Target, the Streptomyces immunity protein Imm1 (possibly a single domain of it): MELPAIRKRQCRNGRNVLEFKVRAYYNRSHIDGLAVISTPEDVDTLIEALASGPEFENMATLYSLQREFLPTGVPDHEFLIGANRERLLGIVSYIDDANYLSLGSPEARNEEIVEYYIDDNAREFPASAEIPIPIAREAVKEFLLSGGQRPTCVAWQKEPEI

Starting minibinder, 93 residues: MKKYKIVIFRINKKGKPVLIWQRRVDKQPKKVKLDEKGNLYIYFDKDDPIVIKPAKPFDPEKFKKGKAELYTPEGIVKLLKGEFVVKVEKLKE

Computed backbone of the complex, before any changes:
């Protein structure tokens, strides 16, 4: 099975594989310059940083440069990826016109709350949202390669509306 | 111990609020501010504020008309005409 969409985009547009560009915030130093995620290998580096790095920096925010910005100057989407090494689990959330949260296996602890941190700021999630880190990793790679679309390799639950 | 939940919504392009952040806290937030760099501050009476820093591009000129407003269970709910809405929900004991 070989559909080299990256190569096809590179050839067709004169762009290289690095035209799939995602900006990521997963370290406090990124406030001065967001990390660049251009390849599936960059995703692996990101996941390892979240899983092996400081406890209170175990979730990243991502956006694709291939998507539009809202009139207010912010991207029209946001993709969250968290990884916890101790539990060997992670979380993904895709936010555009709605908030989609990963839906874990039937063994999920439905009433328990877990925390993930971006720059010391805790975000709370239901334990039912946690999925194996390898699945979360594949979701981020799909997000990258699709130009910022919501990954299909993850089961989703939709957060309640107001 | 945790008596309140802070919920932050982003207003999507259809005008609907979409949840982007939530956290349970012990005390009721009193005030929110959005500074010129895009940092969102959530103040408590005497405790240090929660500071949520922007993790994406922020254009202060396009954002000037946006604002963050605090909604509490005790009083007037202010509808946000800008990009962010901060609501405080009282948890059941």
């Amino acid at each position: 099975m070989e559909l080299p969409a990256i190569r096809k985009r590179q050839c067709r547009n004169g762009r290289n594989v690095l035209e799939f560009k995602v900006r990521a915030y997963y370290n406090r130093s990124h406030i001065d310059g967001l990390a660049v995620i251009s390849t599936p290998e960059d995703v692996d580096t990101l996941i390892e940083a979240l899983a092996s790095g400081p406890e209170f920096e175990n979730m990243a925010t991502l956006y694709s440069l291939q998507r539009e910005f809202l009139p207010t100057g912010v991207p029209d989407h946001e993709f969250l990826i968290g990884a916890n090494r101790e539990r060997l689990l992670g979380i993904v959330s895709y936010i555009d016109d709605a908030n989609y949260l990963s839906l874990g296996s039937p063994e999920a602890r439905n009433e328990e709350i877990v925390e993930y941190y971006i720059d010391d700021n805790a975000r709370e999630f239901p334990a039912s949202a946690e999925i194996p880190i390898p699945i979360a990793r594949e979701a981020v790679k799909e997000f990258l390669l699709s130009g910022g679309q919501r990954p299909t390799c993850v089961a989703w639950q939709k957060e309640p509306e107001i | 111990m945790k008596k309140y939940k802070i919920v932050i919504f982003r207003i999507n392009k259809k005008g609907k609020p979409v949840l982007i952040w939530q956290r349970r806290v012990d005390k009721q937030p009193k005030k929110v501010k959005l500074d010129e760099k895009g940092n969102l501050y959530i103040y408590f009476d005497k405790d240090d504020p929660i500071v949520i820093k922007p993790a994406k591009p922020f254009d202060p000129e396009k954002f000037k008309k946006g604002k963050a407003e605090l909604y509490t269970p005790e009083g007037i709910v202010k509808l946000l005409k800008g990009e962010f809405v901060v609501k405080v929900e009282k948890l059941k004991e």

The target offers strand residues including Y25, T61, Y63, I95 and N121 to E124, flanked by loops at F69 to H77 and D96 to A98. The binder approaches mainly with its first two strands, its first helix and the loop after it. All structures and binding effects here are model predictions, not experimental findings.

Each mutant is compared with the parent sequence, the best design so far. Substitutions are always in the binder.

## Mutant 1

Binder R24, in strand 2, packs against target I113 and E124, forming a salt bridge and a backbone hydrogen bond with the latter. Could R24L tighten the hold?

No, the predicted hold is looser, and the model cannot place the binder reliably. Leucine cannot pair with the target's glutamate, which probably explains the loss.

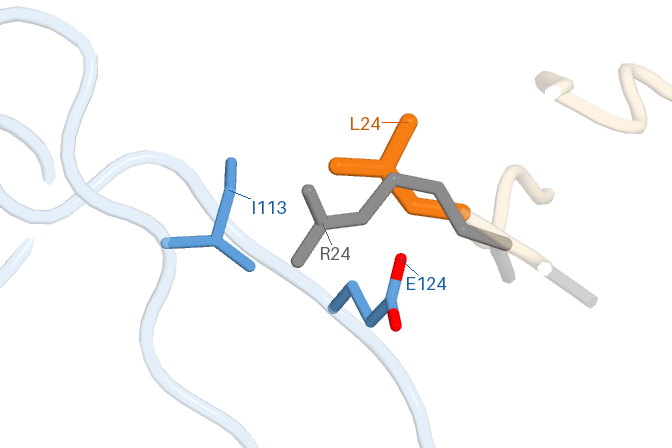
R24L beside target I113 and E124, with the old side chain gray, the new one orange and target residues blue. These views use one predicted model apiece and draw its polar contacts as dashes; only those that persist from model to model count as bonds in the text.

## Mutant 2

Binder P54, in helix 1, only grazes target I31. Would P54I compromise binding?

Unlikely: the predicted hold is far tighter, and this becomes the parent sequence. I54 merely brushes target E78, but binder K53, K56 and F58 gain packing on target Y25, L34 and L65 respectively, while K56 gives up its salt bridge to E78. Removing the rigid proline may let the helix settle differently.

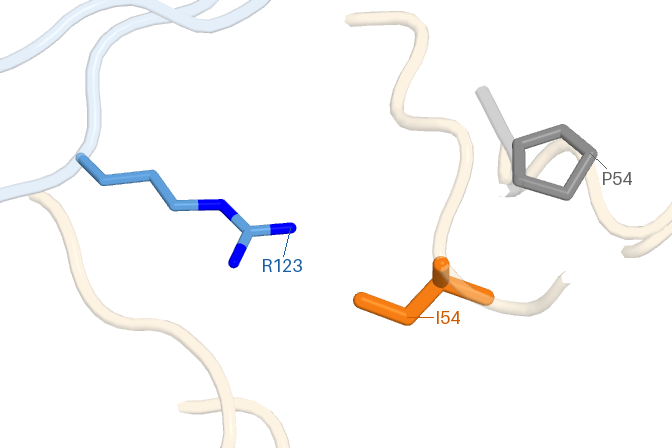
P54I near target R123, with the old binder laid onto the new pose.

## Mutant 3

Binder K53 rests on target Y25, K56 on L34 and Y63, and F58 on L34, L65, F69 and P75. Do K53M, K56F and F58Y together cost anything?

Yes, predicted binding falls. M53 and F56 keep the old contacts, and F56 adds target P75, but Y58 retains only F69 of its packing partners. The added hydroxyl may fit poorly, though no substitution is isolated.

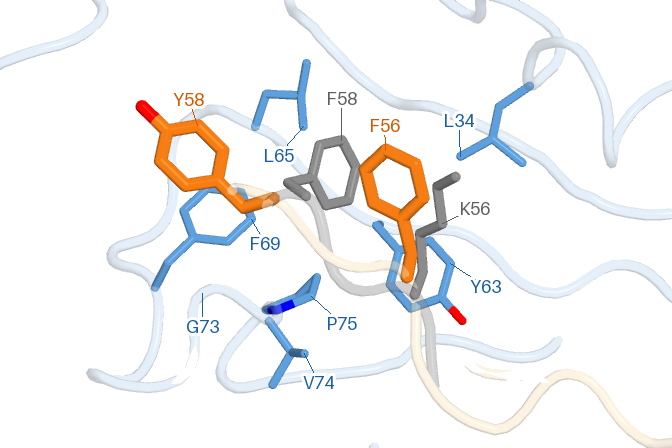
K56F and F58Y among target L34, Y63, L65, F69 and P75.

## Mutant 4

Binder W21, in strand 2, lies against target R123. What is the net effect of W21E?

A predicted loss. E21 forms a salt bridge with R123, but the backbone bond from binder Q22 to target E124 disappears. An exposed charge pair apparently cannot replace a broad ring lying against the arginine.

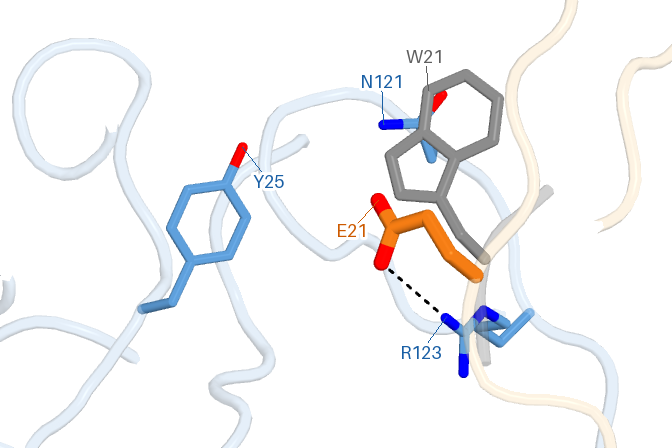
W21E near target Y25, N121 and R123, with the old binder laid onto the new pose.

## Mutant 5

Binder N12, in strand 1, hydrogen-bonds to the backbone of target D97. I54 brushes target E78, and loop residue D59 bonds backbone to backbone with target G73. Would the binder hold more firmly with N12L, I54L and D59L?

No, far less firmly in the model, which finds no dependable pose. Leucine cannot supply asparagine's side-chain hydrogen bond, but any of the three could be responsible.

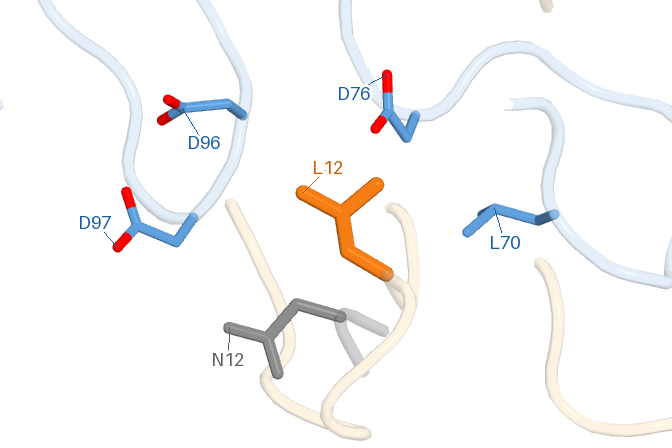
N12L near target L70, D76, D96 and D97.

## Mutant 6

Binder R10, in strand 1, bonds to the backbone of target D96. I20, in strand 2, meets target I95, and K56 meets L34 and Y63. Could R10M, I20V and K56F tighten the hold?

No, it is predicted to loosen. The pose shifts: M10 and F56 reach target V74, V20 leaves I95, and binder L19 loses its backbone bond to target N99. The new hydrophobic contacts seem not to repay the disturbance.

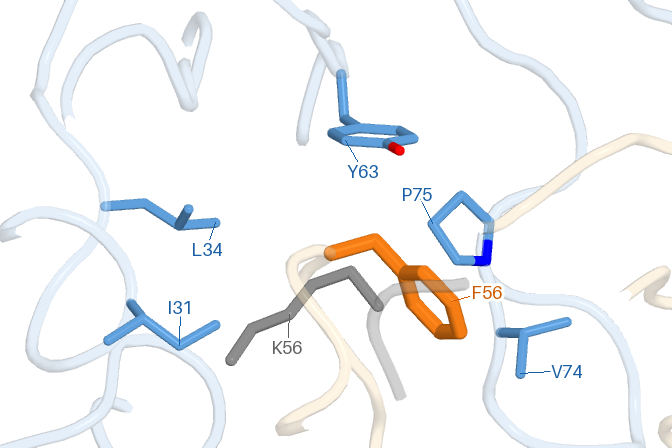
K56F among target I31, L34, Y63, V74 and P75.

## Mutant 7

Binder V51, in strand 5, bonds through its backbone to target N121, while F58 sits among target L34, L65, F69 and P75. Would V51G with F58M compromise the hold?

Yes, according to the model. The backbone bond survives, but M58 packs only against F69. Methionine may cover less surface than the ring, and glycine may loosen the strand.

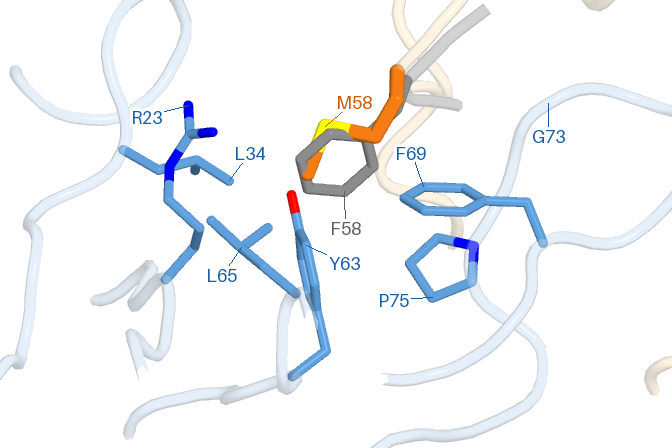
F58M near target L34, Y63, L65, F69 and P75.

## Mutant 8

Binder F63, in the loop after helix 1, leans on target V74 and shares a backbone hydrogen bond with T72. Does F63I cost anything?

Yes, a great deal of predicted binding. I63 hardly reaches either residue, and the nearby bond from binder D59 to target G73 is lost. The ring probably braces the binder's loop against the target's.

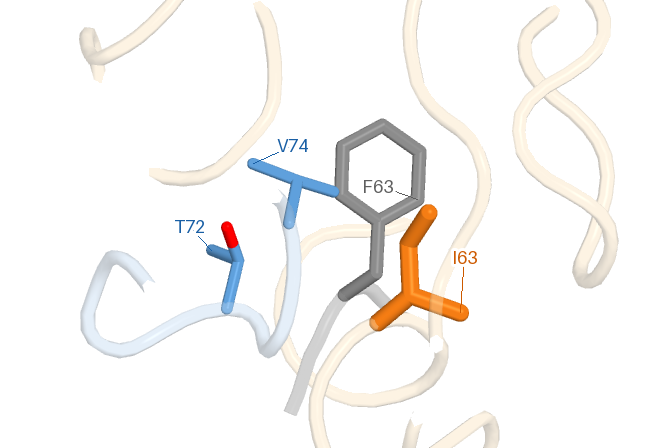
F63I beside target T72 and V74.

## Mutant 9

Binder A55, in helix 1, lightly contacts target V74. What is the net effect of A55E?

A computed loss, even though E55 now packs against V74. Pressing a charged group toward a hydrophobic side chain may cost more than the contact earns.

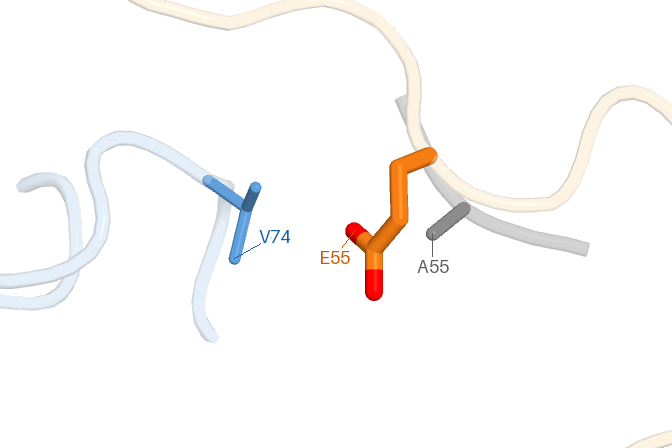
A55E beside target V74.

## Mutant 10

Binder I20 packs against target I95. Would the binder hold more firmly with I20L?

No, about as firmly, by prediction, so the parent sequence stays. L20 leaves I95 but gains a backbone bond to target R123, and binder W21 bonds to the backbone of target A122. The changes seem to cancel.

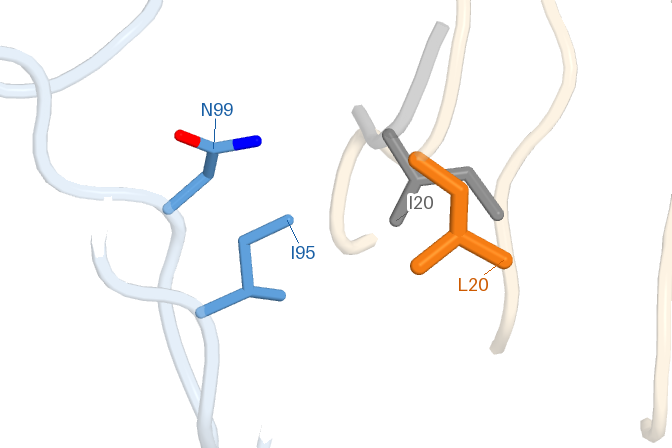
I20L near target I95 and N99.

## Mutant 11

Binder R24 pairs with target E124, F58 occupies its hydrophobic patch, and loop residue K62 lies on target T72 and G73. Could R24H, F58M and K62Q tighten the hold?

No, the modelled hold loosens. H24 trades the salt bridge for a hydrogen bond, M58 again packs only against target F69, and Q62 just skims the target loop. Each could contribute.

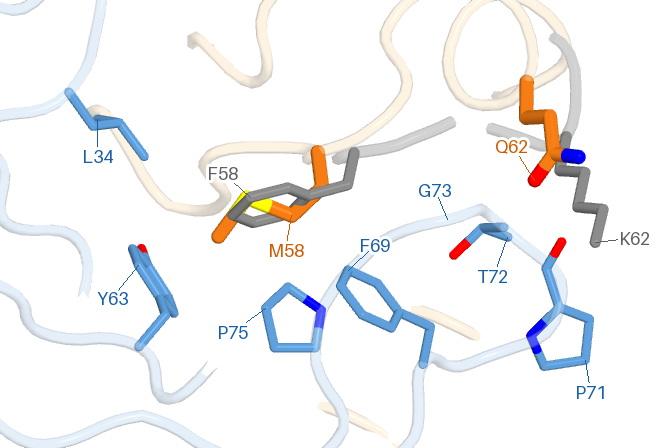
F58M and K62Q near target F69, P71, T72 and G73.

## Mutant 12

Binder V7, in strand 1, makes no lasting target contact. P57, in helix 1, touches target V74, and loop residue E83 touches T72. Would V7A, P57L and E83D compromise the hold?

Unlikely: it is predicted to tighten greatly, and all three enter the parent sequence. A7 and D83 keep the old roles, while L57 packs against target Y25, T61 and I118. Strand 2 gains hydrogen bonds to target A122 and R123, although some packing made by binder K53, K56 and F58 is lost. Leucine suits this largely nonpolar patch and is a plausible cause, but it is not tested alone.

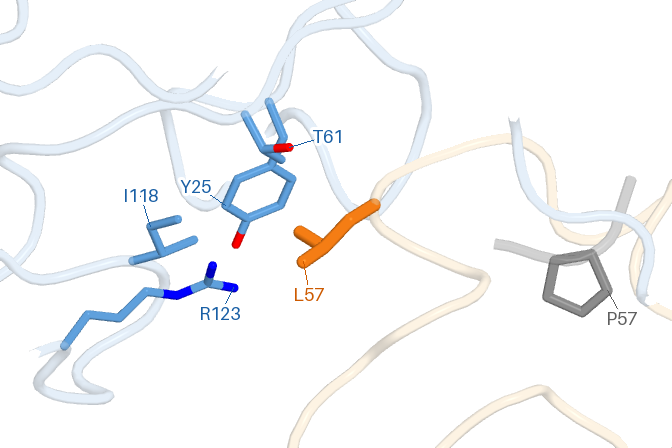
P57L near target Y25, T61, I118 and R123, with the old binder laid onto the new pose.

## Mutant 13

Binder I11, in strand 1, makes only glancing contact with target L70. Does I11P cost anything?

Yes, predicted binding drops. P11 touches just as lightly, but neighbouring R10 loses its contacts with target L70 and D96. Proline lacks a backbone NH and probably distorts the strand.

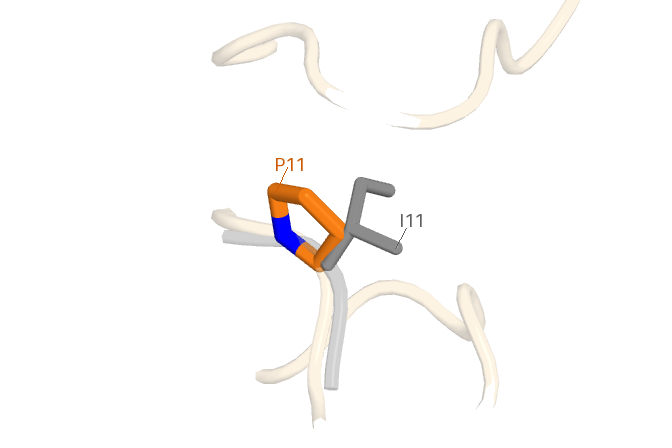
I11P, with no target residue close enough to be drawn.

## Mutant 14

Binder F9, in strand 1, covers target I162, and R24 pairs with target E124. What is the net effect of F9G with R24H?

A predicted loss. G9 scarcely reaches I162, although binder A7 now packs there. H24 hydrogen-bonds to E124 but loses the salt bridge and the contact with target I113. Either substitution could account for the result.

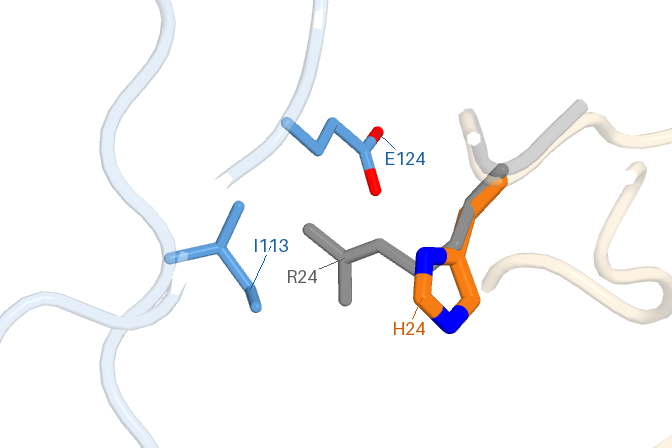
R24H beside target I113 and E124.

## Mutant 15

Binder L57 packs against target Y25, T61 and I118. Would the binder hold more firmly with L57W?

No, the predicted hold is about the same, and leucine stays. W57 meets the same residues, suggesting that the patch has room for a larger hydrophobic group without rewarding it.

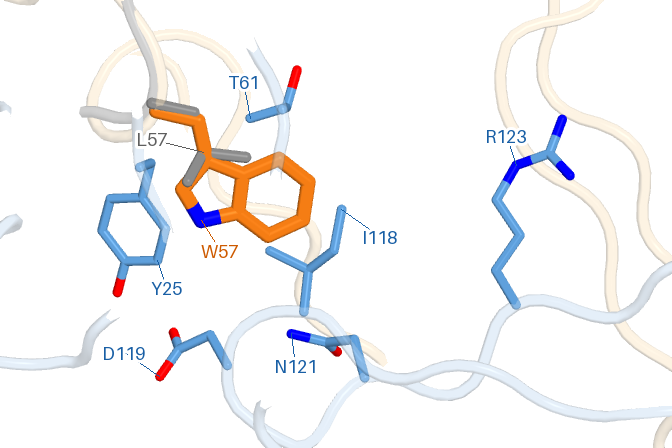
L57W among target Y25, T61 and I118.

## Mutant 16

Binder F58 now packs against target Y63, V74, P75 and E78, while F84, in strand 7, grazes V74. Could F58Y with F84Q tighten the hold?

No, the computed hold is far looser. Y58 keeps only V74, Q84 has no persistent contact, and binder R10 loses target L70 and D96. Tyrosine again seems a poor fit, though losing F84 could also unsettle the binder's fold.

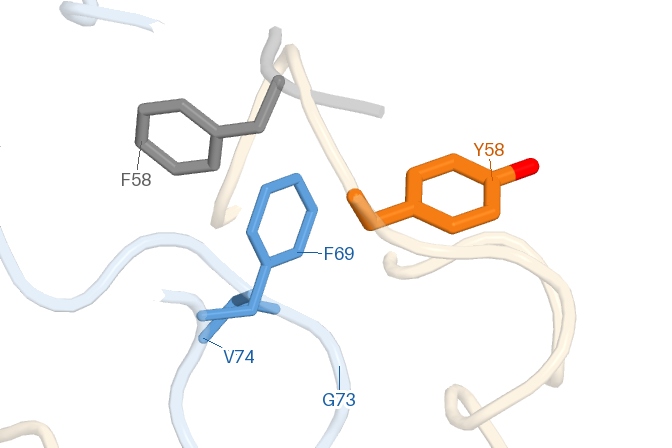
F58Y near target F69, G73 and V74, with the old binder laid onto the new pose.

## Mutant 17

Binder Q28 and V77 lie in loops, neither in regular contact with the target. Would Q28E with V77P compromise the hold?

Unlikely: the predicted hold tightens, and both join the parent sequence. Neither new residue settles against the target, so the contacts do not explain the gain.

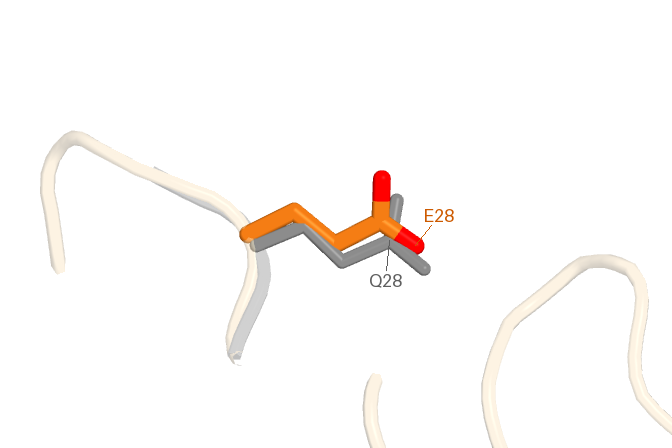
Q28E, with no target residue close enough to be drawn.

## What the target favors

The best design carries V7A, Q28E, P54I, P57L, V77P and E83D. It is predicted to bind far better than the start, with a confidently modelled interface.

Final sequence: MKKYKIAIFRINKKGKPVLIWQRRVDKEPKKVKLDEKGNLYIYFDKDDPIVIKIAKLFDPEKFKKGKAELYTPEGIPKLLKGDFVVKVEKLKE

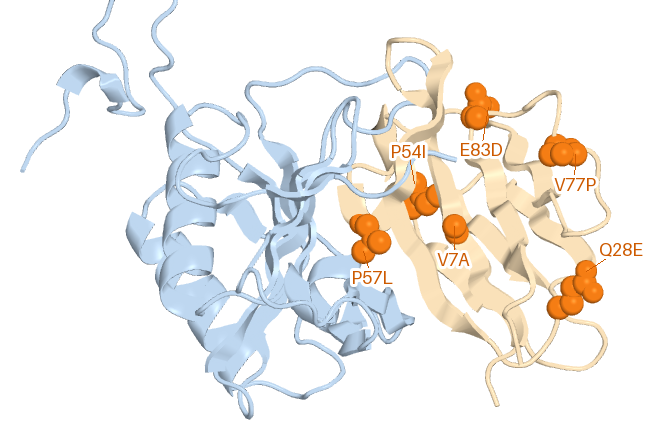
The final complex, with the target pale blue, the binder pale orange and side chains that differ from the start as orange spheres.

Along binder strand 2, the predictions favor backbone bonds to target N99 and E124, an aromatic W21 against target R123, and a positive R24 paired with target E124. Position 20 accepts isoleucine or leucine. In strand 1, the best design keeps polar R10 and N12 bonded to the target's D96 and D97 backbone and F9 against target I162, though these are only changed alongside other positions.

Around helix 1, the predictions favor isoleucine over proline at binder position 54, leucine or tryptophan at 57 against target Y25 and T61, and phenylalanine at 58 and 63 against the target loop around V74. Every mutant replacing F58 fares worse, always with other substitutions present.

The predictions disfavor glutamate at binder positions 21 and 55, proline at 11, leucine at 24 and isoleucine at 63. A new salt bridge or an extra contact seems of little use when it disturbs the packing and backbone bonds already in place.